The target is an adenylate kinase from Chloroflexota, or possibly one domain of it.

Target sequence: MIYFIVGAPRAGKSLLSQRLCTTLKVGWVSTDLLMELLRVANAAGRKMKWDAAPEAITTNAQWFFPYLERFVWGVSSLVDNYVIEGVDFLPAQVAQLSTQYPIRAVFLGCSRLTLEDLNQYAGRSGYGRLPEELRRQIVEDVPCWSAFIRQEAERFGYAYVDMASDFSQRLVEAEGVLTLHV

The starting design is a 71-residue minibinder with three helices: SFLFFYFFKMLNLSDKEIEEIKKAAKKQLKKVEKMPDDTEEQRLYKQNLRNAIKEIQVELEIMEIQNKKKQ

Folding the sequences together gives this model.
């Protein structure tokens, strides 16, 4: 089984990935790591930048899809269960891959994000070390990104979990979506 | 396992690009070692990232050896 944990930045994807790794004793990767390697390789020819516009999110996901598909093929051939989490692919692409692979997915967002939230997680993400102007931009962009992800998840019939309130309870809800009938 | 091997093969990396990714992998590993590890969840997170980066390093070494055999 491939477990996809997808959605907006700062929505708790890495925390949910940690819970699944503990519960199911499975491996885990973030697409952030894959995208970092692609950026350094220079052969891909693309600089990755923060852009929360729905059109830019879609363009980035379309560009990444051949690499995601190849990675999923490799994972499905080598291990029984694996967790892939990230911001770099969309519900439409998960639906396409689900025609070929056994996939379970949950989509996370955060309808409200504050500067205090960024500062609390500085050690995990490094967002608290960013210039104040960029941190304020993230606070505005994450809810917009989340709204787009919610719309797309609902359109393709995937579960969406808003992590903005009752965070611990929402983690349990999101884990339940992935582990139902396991 | 070779989770990243075919992903890297898709990139058709030069010797220079392999060296740059090896440097980036070392930097990422240093960042991972500085992450908090006060809870079991934090320790598991660090260990999973460490394992992924170490696997990438091994696969890059294999690719480097294979490229030298083609020369």
């Amino acid at each position: 089984m491939i477990y996809f944990i997808v959605g907006a930045p700062r929505a708790g994807k890495s925390l949910l990935s940690q819970r699944l790794c503990t519960t199911l004793k499975v491996g885990w990767v973030s697409t952030d790591l894959l995208m970092e390697l692609l950026r350094v390789a220079n052969a891909a020819g693309r600089k990755m930048k923060w852009d929360a516009a729905p059109e830019a999110i879609t363009t980035n996901a379309q560009w990444f899809f051949p690499y995601l598909e190849r990675f999923v093929w490799g994972v499905s051939s080598l291990v029984d269960n694996y967790v892939i989490e990230g911001v770099d692919f969309l519900p439409a692409q998960v639906a396409q891959l689900s025609t070929q692979y056994p996939i379970r997915a949950v989509f996370l967002g955060c309808s409200r994000l504050t500067l205090e939230d960024l500062n609390q997680y500085a050690g995990r993400s490094g967002y608290g070390r960013l210039p104040e102007e960029l941190r304020r931009q993230i606070v505005e962009d994450v809810p917009c990104w989340s709204a787009f992800i919610r719309q797309e998840a609902e359109r393709f019939g995937y579960a969406y979990v808003d992590m903005a309130s009752d965070f611990s309870q929402r983690l349990v809800e999101a884990e339940g979506v992935l582990t139902l009938h396991v | 396992s070779f989770l990243f091997f075919y992903f890297f093969k898709m990139l058709n990396l030069s010797d220079k690009e392999i060296e740059e990714i090896k440097k980036a992998a070392k930097k990422q590993l240093k960042k991972v070692e500085k992450m908090p590890d006060d809870t079991e969840e934090q320790r598991l997170y660090k260990q999973n990232l460490r394992n992924a980066i170490k696997e990438i390093q091994v696969e890059l070494e294999i690719m480097e050896i294979q490229n030298k055999k083609k020369q």

The site is largely helical. One stretch of the target displays Leu33, Leu34, Leu37, Leu38, Val40 and Ala41, and another runs from Tyr67 to Leu78. Strand residues Trp28, Val29 and Tyr82 also take part, as does a more polar helix bearing Ser14, Gln18 and Thr22.

All structures here are models, and computation rather than experiment decides whether a replacement helps, harms or leaves binding alone. Each round is compared with the baseline, the best design so far.

## Round 1: E41R

With E41R, in the binder's third helix, the design ranks about the same. Glu41 only grazes the target's Gln18 and Arg19. Arginine packs against Gln18 but brings its positive charge close to Arg19, so the two effects may cancel. The starting design remains the baseline.

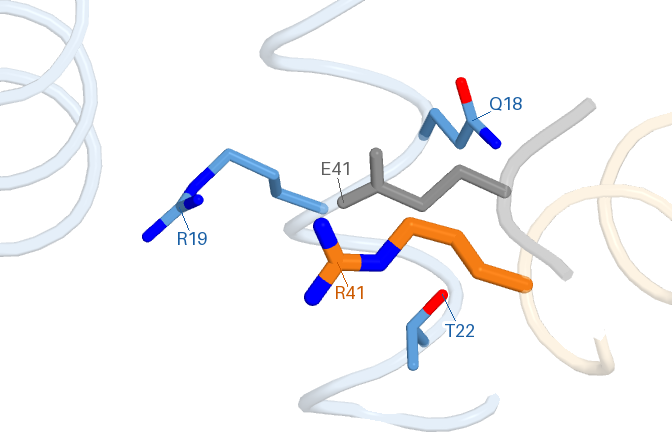
E41R beside target Gln18, Arg19 and Thr22, with the old side chain gray, the new one orange and target residues blue. Only one of the repeated predictions is pictured each time, with dashes for its possible hydrogen bonds; the text goes by what most predictions agree on, which may be fewer bonds.

## Round 2: F2Y

F2Y, in the binder's opening loop, leaves predicted binding essentially unchanged. Either ring merely brushes target Leu78, and the added hydroxyl finds no partner on the target. Elsewhere, binder Leu3 loses target Val75 and binder Leu49 loses target Trp28, at no evident cost. The replacement is not kept.

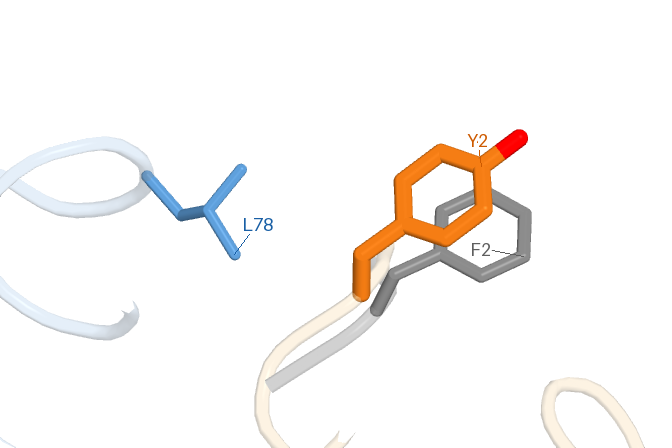
F2Y next to target Leu78.

## Round 3: E41R and I56R

Pairing E41R with I56R, also in the third helix, gives a poorer predicted binder. Ile56 rests on target Leu37 in the baseline, whereas the variant cannot be placed reliably on the target. Since E41R alone is neutral, suspicion falls on Arg56, whose charge would suit a leucine surface badly. The pair is discarded.

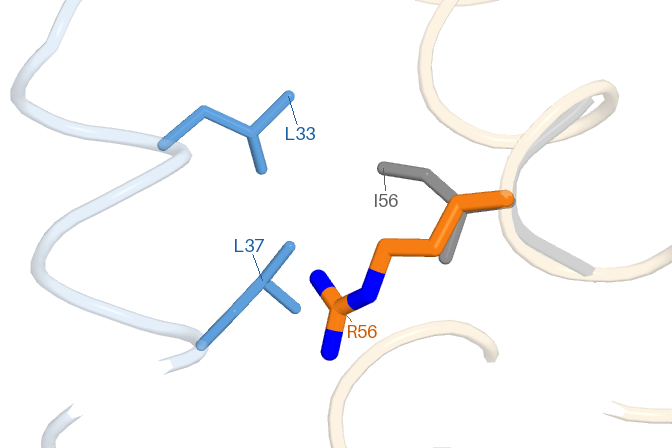
I56R near target Leu33 and Leu37, with the variant laid onto the baseline pose.

## Round 4: Y45K

The design ranks lower with Y45K. Tyr45, on the binder's third helix, lies against target Ser14, Gln18 and Trp28. With lysine, the binding arrangement becomes uncertain. A flexible, charged chain probably cannot stand in for a flat ring against tryptophan, and tyrosine stays.

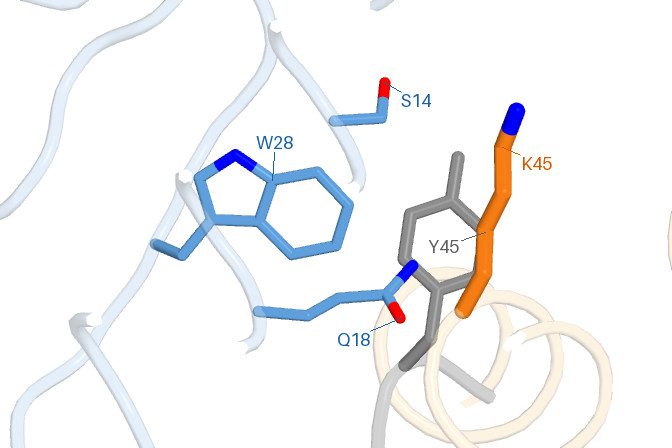
Y45K among target Ser14, Gln18 and Trp28.

## Round 5: L49I

L49I, a turn further along, ranks level with the baseline. Leu49 touches target Trp28, while isoleucine, which branches nearer the backbone, makes no consistent target contact. Binder Leu3 also slips off target Val75. Both contacts appear dispensable, but nothing is gained and leucine is retained.

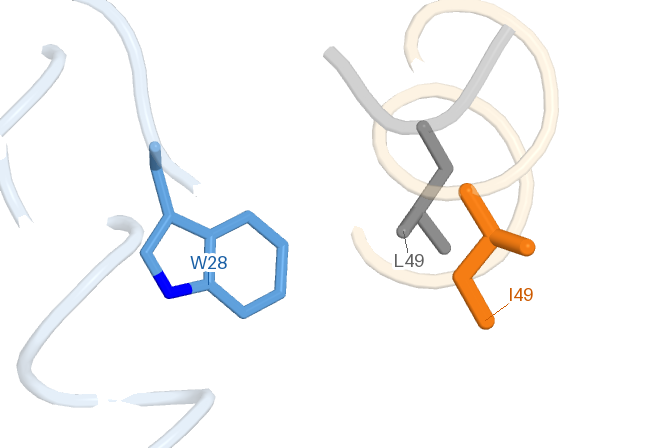
L49I beside target Trp28.

## Round 6: Y45S

Y45S makes a poorer predicted binder. Serine keeps a hydroxyl but is much too short to span target Ser14, Gln18 and Trp28 as tyrosine does, and no dependable pose emerges. This points to the missing ring, rather than just lysine's charge, as the problem in round 4. The baseline holds.

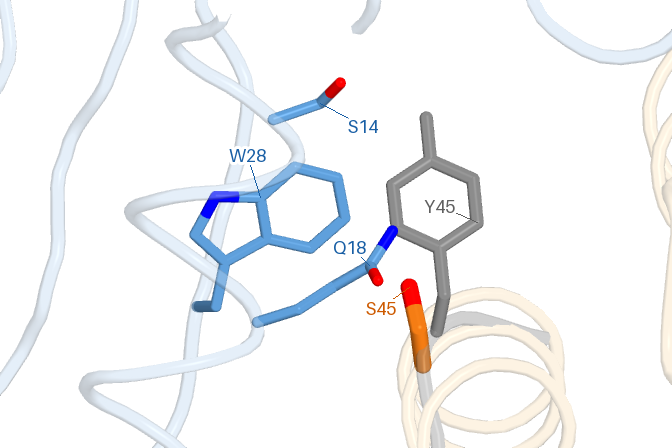
Y45S near target Ser14, Gln18 and Trp28, with the variant laid onto the baseline pose.

## Round 7: L3R

L3R, in the binder's opening loop, ranks lower and is set aside. Leu3 nestles among target Val75, Leu78, Val79 and Tyr82, a mostly nonpolar cluster. The arginine variant has no well-defined placement, plausibly because burying a charge there would cost water contacts that these neighbors cannot replace.

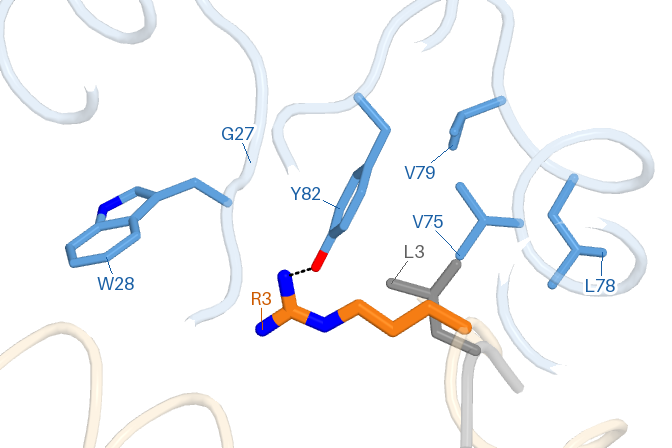
L3R among target residues including Val75, Leu78, Val79 and Tyr82.

## Round 8: L3S

L3S is also a poorer predicted binder. Leucine's packing in that same target cluster again gives way to an uncertain pose. Serine is small and neutral, so crowding and charge cannot explain both results. The likelier common cause is the loss of a hydrophobic side chain. Leu3 stays.

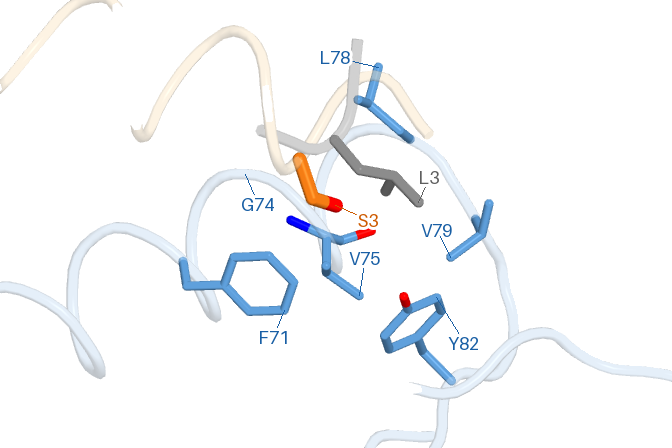
L3S with target residues including Val75, Leu78, Val79 and Tyr82.

## Round 9: F8H

F8H, in the binder's first helix, ranks below the baseline. Phe8 leans on target Leu37, and with histidine the model settles on no convincing complex. Histidine's ring is smaller and more polar, which suggests that aromatic character alone is not enough against this leucine. The replacement is dropped.

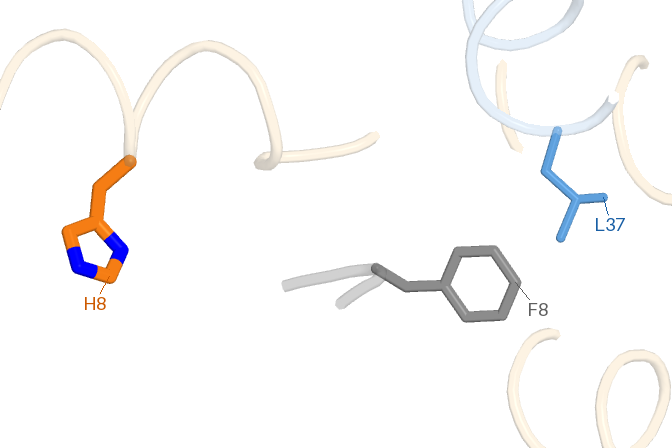
F8H beside target Leu37, with the variant laid onto the baseline pose.

## Round 10: M10S and I21W

Together, M10S in the first helix and I21W in the second yield a poorer predicted binder. Binder Met10 covers target Pro66, Tyr67 and Arg70, while Ile21 meets target Val40 and Ala41. The variant's position on the target is unresolved. Serine may give up useful packing, or tryptophan may be too bulky, and this round cannot separate the two. Neither is kept.

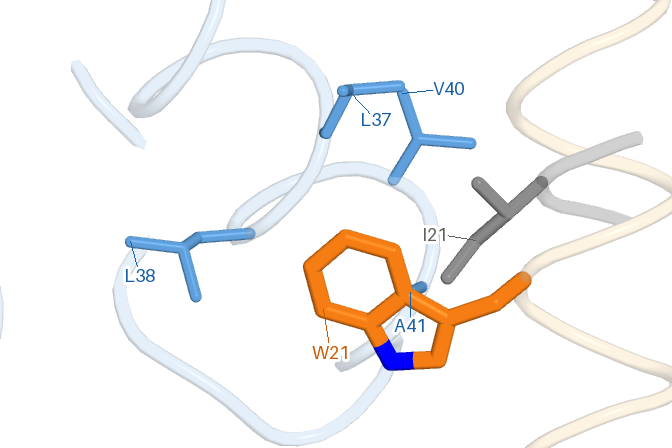
I21W facing target Leu37, Leu38, Val40 and Ala41.

## Round 11: Y45Q

Y45Q ranks lower, leaving the baseline as it is. Glutamine is neutral and longer than serine, yet it too gives no trustworthy pose where tyrosine packs on target Ser14, Gln18 and Trp28. Lysine, serine and glutamine all lack the broad aromatic face, the simplest explanation for their shared outcome.

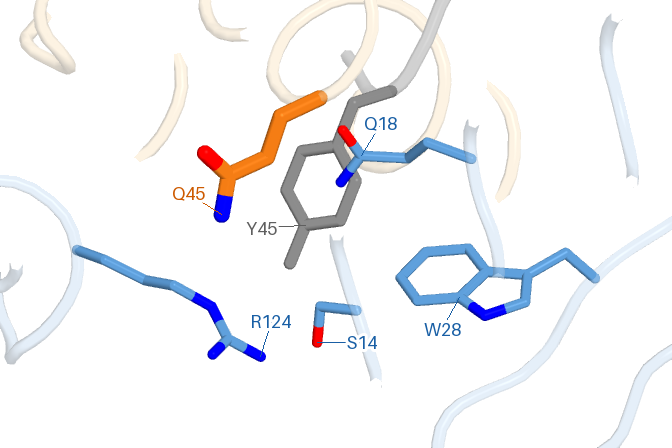
Y45Q with target Ser14, Gln18, Trp28 and Arg124.

## Round 12: Q28M

Q28M, in the binder's second helix, produces a better predicted binder. Gln28 hardly reaches target Glu36, whereas methionine packs on both Glu36 and Leu33. Binder Phe7 also picks up target Leu37, although Leu3 loses target Val75 and Leu78, and Leu49 loses target Trp28. A flexible nonpolar chain probably suits the leucine and the carbon stem of the glutamate better than an amide does. This design becomes the baseline.

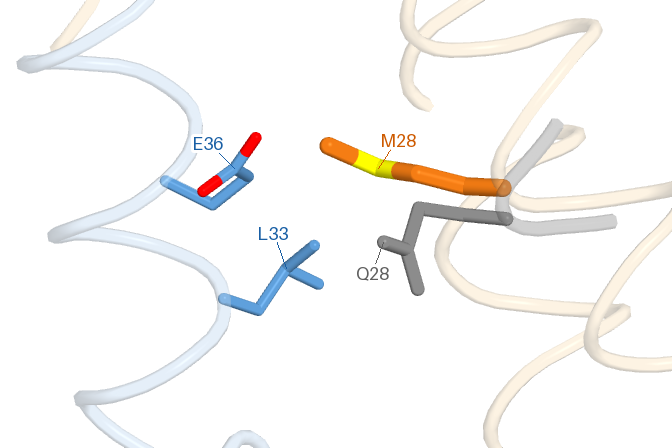
Q28M against target Leu33 and Glu36.

## Round 13: L3M and I21V

Adding L3M and I21V lowers the ranking. In the current baseline, binder Leu3 contacts target Tyr82, and methionine keeps this while adding Val75. At binder position 21, the shorter valine trades target Val40 for Ala41. Binder Tyr6 also comes away from target Arg70. These mixed shifts do not clearly explain the decline, and neither replacement can be blamed alone. Both are discarded.

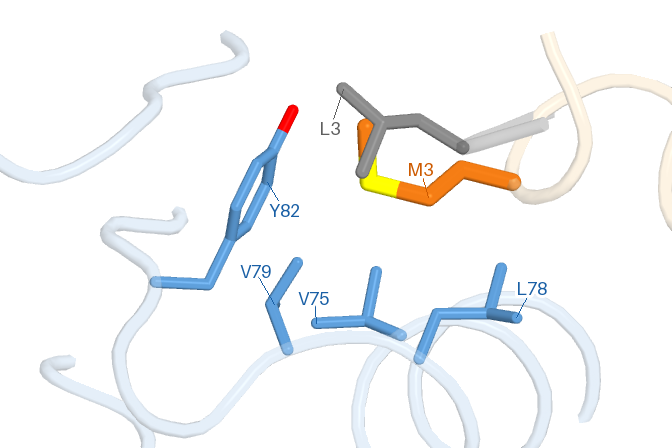
L3M among target Val75, Leu78, Val79 and Tyr82.

## Round 14: A52N

With A52N, in the third helix, the design is a far better predicted binder. Ala52 makes only glancing contact with target Leu33. Asparagine reaches the backbone of target Trp28 and forms a hydrogen bond, while binder Tyr45 loses its packing on target Gln18. A strand backbone offers polar groups in fixed positions, and a short amide can pair with them at little cost in flexibility, which likely accounts for the gain. A52N joins Q28M in the baseline.

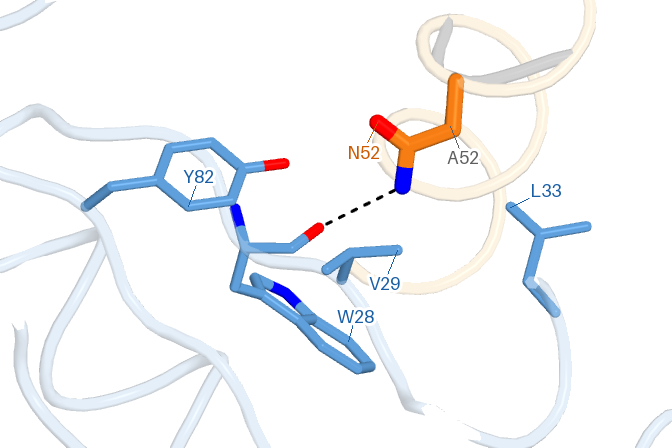
A52N beside target Trp28, Val29, Leu33 and Tyr82.

## Round 15: L44F

L44F, in the same helix, ranks lower. In this baseline, Leu44 packs on target Gln18, while phenylalanine contacts Cys21 instead. The larger, stiffer ring may fit this surface less well, although the swap of partners alone does not show why. Leucine remains.

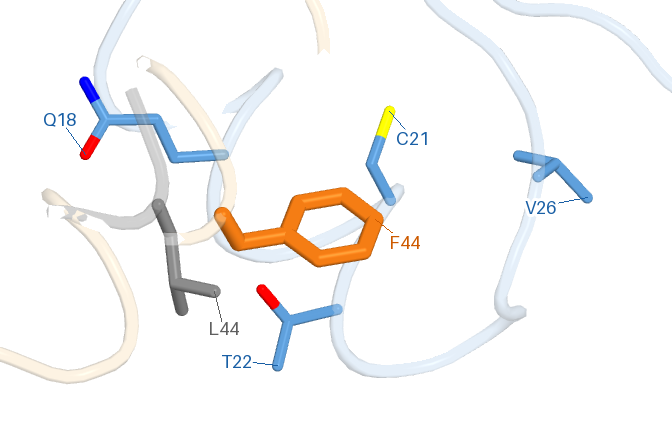
L44F near target Gln18, Cys21, Thr22 and Val26.

## Round 16: M10A and L11M

The first-helix pair M10A and L11M makes a better predicted binder. Alanine keeps Met10's contacts with target Tyr67 and Arg70 but gives up Pro66. Met11 keeps Leu11's contacts with target Leu38 and Tyr67 and extends to Leu37. Elsewhere, binder Met28 loses target Leu33.

The longer reach at position 11 may improve hydrophobic packing, but neither replacement is tested alone. The result does show that methionine is not indispensable at position 10, so lost bulk there may not explain round 10. Both replacements are carried forward.

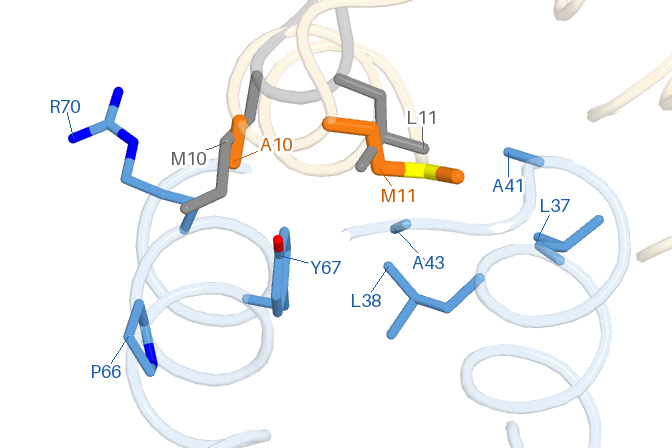
M10A and L11M with target residues including Leu37, Leu38, Pro66, Tyr67 and Arg70.

## What the predictions favor

The best design carries M10A, L11M, Q28M and A52N. It ranks far higher than the start, and its interface is modelled with confidence.

Its sequence: SFLFFYFFKAMNLSDKEIEEIKKAAKKMLKKVEKMPDDTEEQRLYKQNLRNNIKEIQVELEIMEIQNKKKQ

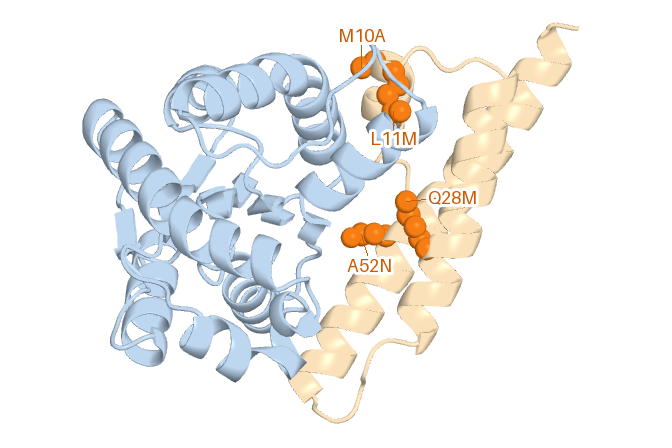
The final complex, with the target pale blue, the binder pale orange and the side chains that differ from the start as orange spheres.

The predictions favor broad nonpolar coverage of the target's helices. Binder Phe4, Phe7, Phe8 and Met11 together cover target Leu34, Leu37, Leu38, Tyr67 and Phe71, and Ile56 adds packing on Leu33 and Leu37. Binder Ile21 and Ala24 meet target Val40, Met28 lies along target Glu36, and Leu3 rests on target Tyr82. Alanine suffices at binder position 10, at least alongside Met11.

Around target Trp28, the models favor an aromatic ring together with well-placed amides. Binder Tyr45 packs on Trp28 and Gln18, with a backbone hydrogen bond linking it to Gln18. Binder Asn48 and Asn52 both hydrogen-bond to the Trp28 backbone, and Asn52 brings the largest predicted gain.

The predictions argue against polar or charged side chains at binder positions 3 and 8, and probably against arginine at 56. They also disfavor trading the ring of Tyr45 for a polar chain, or enlarging Leu44 to phenylalanine. The replacements tried singly at positions 2, 41 and 49 make little difference to predicted binding.